# A minibinder for ribosomal protein bL9

How can a small helical protein cover a greasy patch while accommodating the charged and polar groups around it? That is the problem posed by this site on large ribosomal subunit protein bL9 from Thermosipho melanesiensis, where hydrophobic side chains lie among carboxylates, amides and the exposed backbone of a loop.

Target sequence: MKVVLLKDVSKIGKKGEIKNVSDGYARNYLIPKGLALEATPRVLKRLEAEKRKKEEEKIQIKTQNEELLKMLKKFLYKIPVKAGESGKLFGALTNSDIAKAVEKIADVNIDKKFIVLEKPIKEIGMYDVLVRLPEGVSGKIKVEVIQEGKN

Starting binder, 91 residues: GMTDLELVEAIVQAIERALTALDEGENLTIPWWTAKMKAEALADQNPGLDRYRRGVRRVMDAARDGDEARTRRELRALLADLLAEEDRLAA

The predicted pose of the binder on its target:
Amino acid sequence: MKVVLLKDVSKIGKKGEIKNVSDGYARNYLIPKGLALEATPRVLKRLEAEKRKKEEEKIQIKTQNEELLKMLKKFLYKIPVKAGESGKLFGALTNSDIAKAVEKIADVNIDKKFIVLEKPIKEIGMYDVLVRLPEGVSGKIKVEVIQEGKN
Amino acid sequence: GMTDLELVEAIVQAIERALTALDEGENLTIPWWTAKMKAEALADQNPGLDRYRRGVRRVMDAARDGDEARTRRELRALLADLLAEEDRLAA
């Protein structure tokens, strides 16, 4: 029986491969376990359509991420903080604090995990902060950490 | 430009992706951005459909509050309303 693998199967093949296996092995193990389907023309056509649909969705998501990033880059994210005379923060500014500023200024529910901050910000100043979105979309936003009550 | 029907279809798709993301424990950033933009466009070109902009805002607020159960209920209610609107516009 020709089967198409739905998952990697040890010693048989990888997901998406077409393999010849014994009818018993297919009917009593692979198919009931959801590891394979019979590789009929109808099944193969359906799987190719599903694969195309998933690829089209990935392209749409990437385009949406690119549009979102472009919009986020239009703003300067001014974050007022309490700092000493030296310009050092009493604490540290984290990706969570930046995500909140983005939510307020750009009106986006952004997950803090998309904001990549290698180390917490501990001083007032201007920073280029990396935003990494799904599907390989990344870029930098401008964050200005300012003393509370100052420009 | 997109028609009212196309905008409603896009919002439906974004809401369905949001429900899937909730089920899988994934973040909602992109579905919310998409739903917000399309609902705003819909309200701008057809003020009679502004209730969907308000509906998306209400669900976004529930999500910001961290209330997952309310977020699911509001998403499902909004989806039902949008599907009915989709049928009405397609007629």

The target offers a helical stretch from E57 to M71 and a loop from D107 to D111, flanked by E103 and F114. All structures and binding changes here are computed rather than measured, and reflect how a prediction model rates each variant's interface. Each candidate is made from, and compared with, the template, meaning the best design so far.

## Helix 2, its preceding loop and its neighbors

Problem 1. True or false: E26→L together with K36→R changes binding very little.

Solution. False; predicted binding deteriorates. The binder's loop residue E26 has no steady partner, while K36 in helix 2 lies against target D107 and forms a salt bridge with it. Arginine keeps the charge, yet the candidate cannot be placed reliably on the target, and neither substitution can be blamed alone.

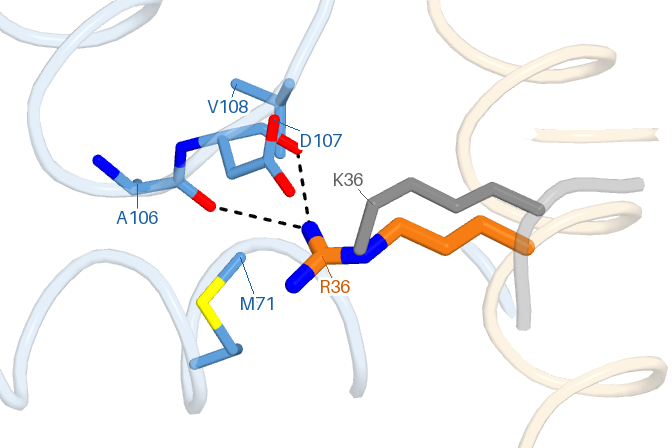
K36→R, with the old side chain in gray, the new one in orange, and target M71, D107 and V108 in blue. In every panel, a dashed line is a polar contact in that particular model; the discussion ignores those that don't recur across predictions.

Problem 2. Does W33→I with R57→F reduce the binder's hold on the target?

Solution. Yes, the predicted hold is greatly reduced. In the template, W33 of helix 2 covers target L68, M71 and V108, and R57 of helix 3 pairs with target D107. No dependable pose emerges for the candidate. A smaller hydrophobic surface, the missing positive charge, or both may be responsible.

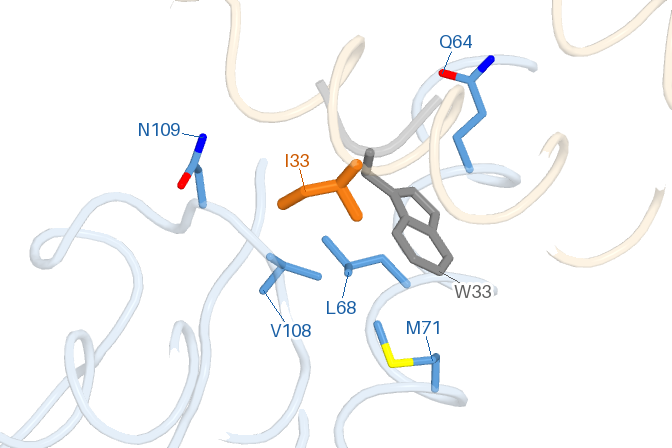
W33→I beside target L68, M71 and V108.

Problem 3. Is T29→Y a help, a hindrance, or neither for binding?

Solution. A hindrance, by prediction. Binder T29, in helix 2, hydrogen-bonds to the backbone of target N109 and D111 while nestling against N109, I110 and F114. Tyrosine also has a hydroxyl, but probably holds it too far out to serve those backbone groups. The candidate's position is too uncertain to confirm this.

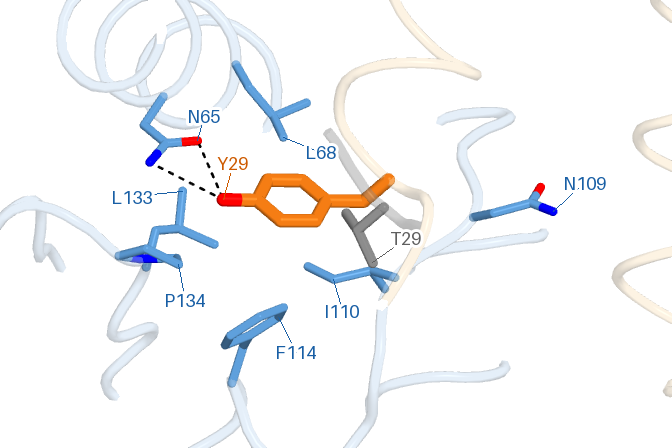
T29→Y among target N109, I110 and F114.

Problem 4. Does the candidate with T29→F and W33→L bind more tightly than the template?

Solution. No, it is expected to bind far less tightly. Phenylalanine lacks the hydroxyl that T29 offers the target's loop, and leucine has less surface than tryptophan to spread over target L68, M71 and V108. Both are plausible costs, although there is no trustworthy complex to inspect.

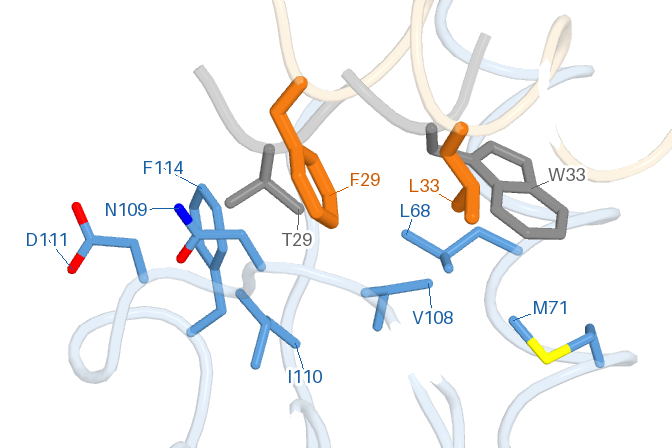
T29→F and W33→L with target L68, M71, V108, I110 and F114.

Problem 5. True or false: N27→E with T29→N makes little difference to binding.

Solution. False; computed binding weakens. The binder's loop residue N27 rests on target D111 and F114, so glutamate could bring like charges together. Asparagine at 29 remains polar but lacks threonine's branched shape for fitting against the target's loop. With no settled pose, either explanation is tentative.

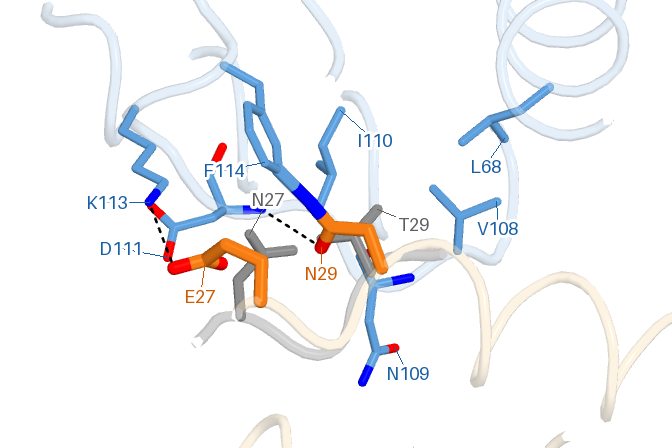
T29→N and N27→E near target N109, I110, D111 and F114.

Problem 6. Does N27→S loosen the binder's hold?

Solution. No, the modelled hold becomes firmer, and S27 enters the template. Serine touches target D111 and F114 just as asparagine does, while binder R64 stops packing against target N109. A smaller side chain may sit more comfortably here, but the contacts do not clearly explain the gain.

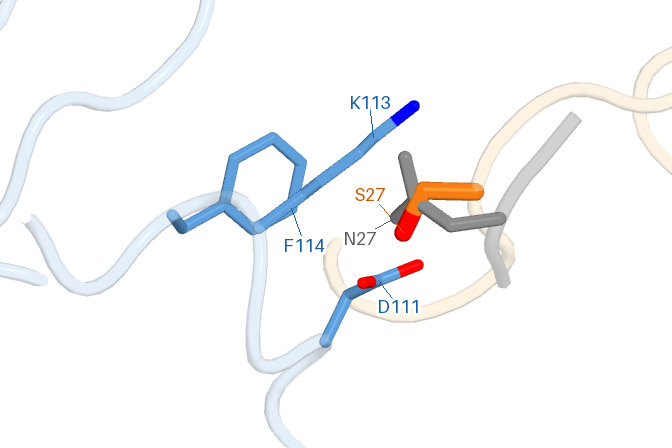
N27→S beside target D111, K113 and F114.

Problem 7. What is the verdict on S27→Y with W33→R: help, hindrance, or neither?

Solution. A large hindrance to predicted binding. The template's S27 meets target D111 and F114, and its W33 now lies on target E67, L68 and M71. The candidate finds no convincing placement. Tyrosine may crowd the first spot, and arginine would bring a charge to the largely nonpolar second one.

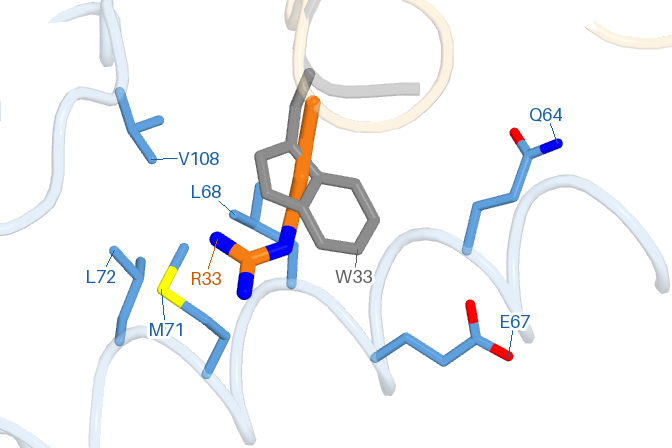
W33→R, overlaid on the template's pose, with target E67, L68, M71 and V108.

## The hydrophobic patch and its polar rim

Problem 8. Does the R64→L candidate bind more tightly than the template?

Solution. No, less tightly in the prediction. From helix 3, binder R64 leans on target E103, forms a salt bridge with it and hydrogen-bonds to target N109. Leucine only packs against N109, which apparently does not repay the lost polar interactions.

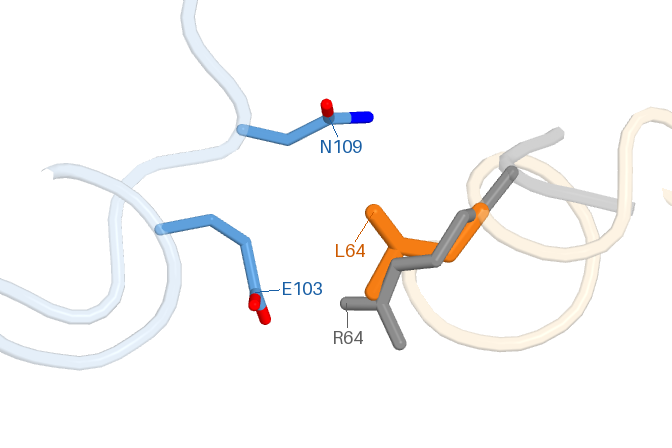
R64→L with target E103 and N109.

Problem 9. True or false: I30→T leaves binding much as it is.

Solution. False; predicted binding improves, and T30 is carried forward. Isoleucine at this helix 2 position simply touches target N65. Threonine keeps that contact and adds a hydrogen bond, so a similarly branched side chain with a hydroxyl seems better matched to the amide.

Other shifts may contribute. Binder Q13 gains a hydrogen bond to target Q60, R17 a salt bridge to target E57, and W32 contact with target N109. Meanwhile, binder S27 and R64 stop packing against target D111 and E103, respectively, and T29 loses its bond to the backbone of target N109.

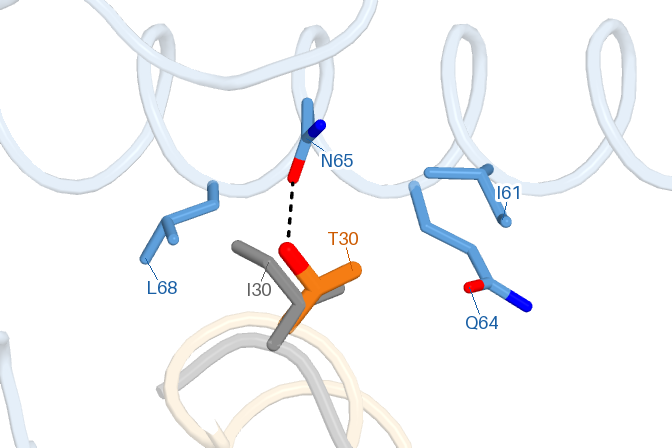
I30→T among target I61, Q64, N65 and L68.

Problem 10. Does W33→L on its own reduce the hold on the target?

Solution. Yes, the computed hold falls sharply. The binder's tryptophan spans target L68, M71 and V108, and with leucine no reliable complex is found. This single substitution isolates position 33. Being hydrophobic is evidently not enough, and the breadth of the indole ring probably matters.

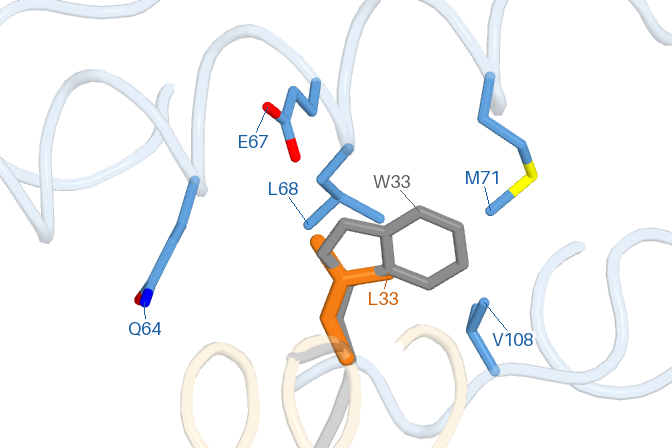
W33→L facing target E67, L68, M71 and V108.

Problem 11. Does S27→K help binding, hinder it, or do neither?

Solution. It is predicted to hinder. Binder S27 touches target F114, whereas lysine lies against target D111 without forming a salt bridge, despite their opposite charges. Binder T30 also picks up contact with target Q64. The long side chain seems to give up the aromatic neighbor for too little in return.

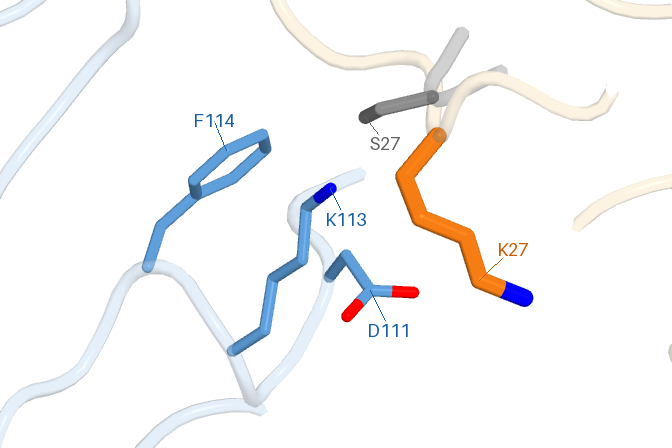
S27→K near target D111, K113 and F114.

## Helices 3 and 1

Problem 12. Does the M60→E candidate grip the target more tightly than the template does?

Solution. No, less tightly, as modelled. Binder M60, in helix 3, packs against target N109 and hydrogen-bonds to it through its own backbone. Glutamate loses both contacts and puts a negative charge near target D107, making repulsion a likely cost. Nearby contacts rearrange: binder T29 and K36 gain hydrogen bonds to the target's backbone, but W32 and K36 lose packing against that same loop.

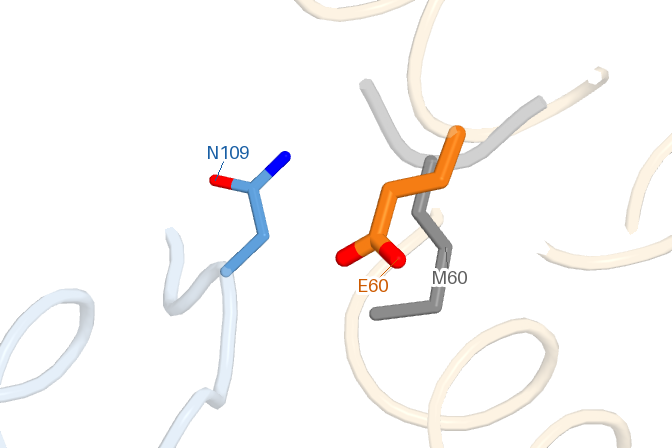
M60→E beside target N109.

Problem 13. True or false: R17→D has little effect on binding.

Solution. False; binding is expected to weaken. From helix 1, binder R17 forms a salt bridge with target E57 and a hydrogen bond with target Q60. Aspartate makes no lasting contact, probably because it is short and shares the charge of E57. Binder Q13 also loses its bond to target Q60, and T30 its packing against target N65.

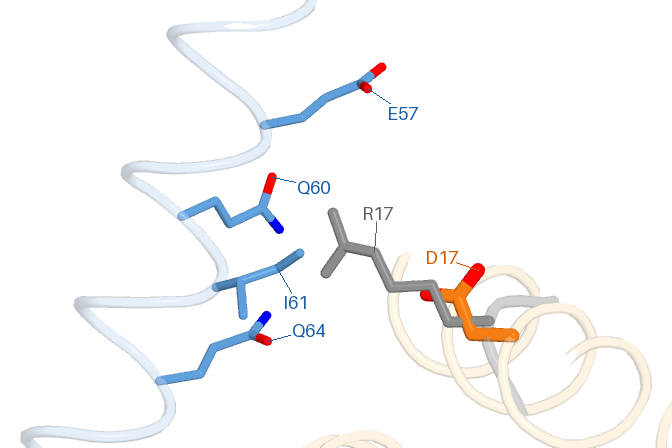
R17→D with target E57, Q60, I61 and Q64.

Problem 14. Does Y52→L with A63→I weaken the binder's hold?

Solution. No, the predicted hold strengthens, and both helix 3 substitutions join the template. Binder A63 only grazes target N109, while the larger isoleucine packs against it. Position 52 has no consistent target contact before or after. Binder T29 and K36 gain hydrogen bonds to the target's loop backbone and M60 reaches target D107, although binder Q13 and R64 lose hydrogen bonds. Filling space at 63 is a plausible cause, but neither substitution is tested alone.

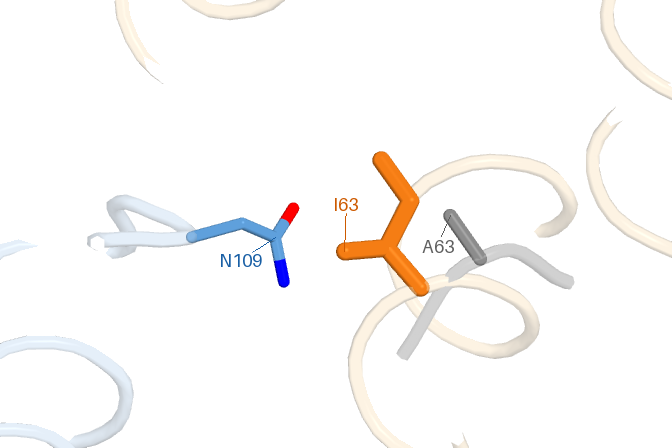
A63→I next to target N109.

Problem 15. Is R17→K a help, a hindrance, or neither?

Solution. Neither, really; predicted binding is about the same, and the template keeps R17. Lysine preserves the hydrogen bond to target Q60 but not the salt bridge to target E57. Set beside the aspartate result, this suggests that a long, positive hydrogen-bond donor matters more than that particular bridge.

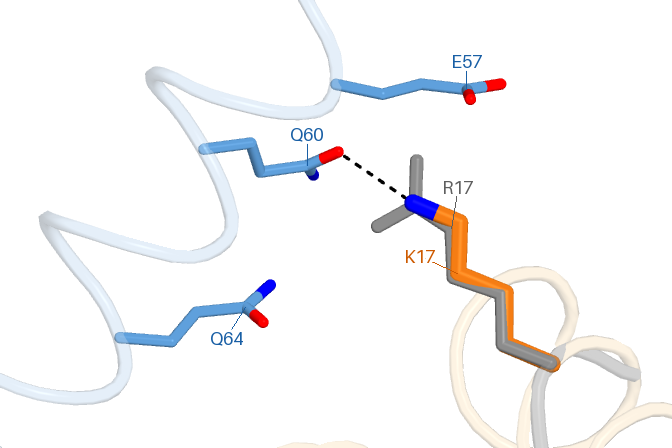
R17→K with target E57, Q60 and Q64.

## The whole interface

The best design carries N27→S, I30→T, Y52→L and A63→I. It is predicted to bind far better than the start, and its interface is modelled with confidence.

Final sequence: GMTDLELVEAIVQAIERALTALDEGESLTTPWWTAKMKAEALADQNPGLDRLRRGVRRVMDAIRDGDEARTRRELRALLADLLAEEDRLAA

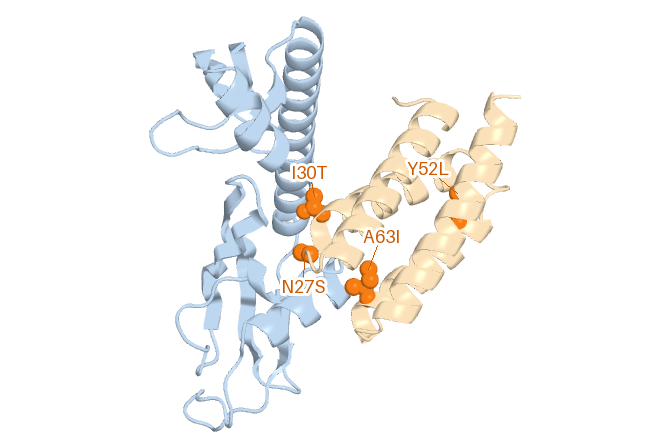
The final complex, with the target in pale blue, the binder in pale orange, and side chains that differ from the start as orange spheres.

The predictions favor a binder anchored by helix 2. Its W33 spreads a broad aromatic ring over target L68, M71 and V108, while compact, hydroxyl-bearing T29 and T30 bond to the target's loop backbone and N65, respectively. Just before that helix, a small serine at 27 suits target F114.

Around this center, the predictions favor hydrophobic side chains at binder positions 60 and 63 against target N109, and a long positive one at 17 reaching target Q60. Binder K36 and R57 pair with target D107, though neither is varied alone, and arginine is preferred to leucine at binder position 64. The changes to avoid are a smaller or charged residue at 33, bulk at 27 or 29, and acidic side chains at 17 or 60, near the target's own carboxylates.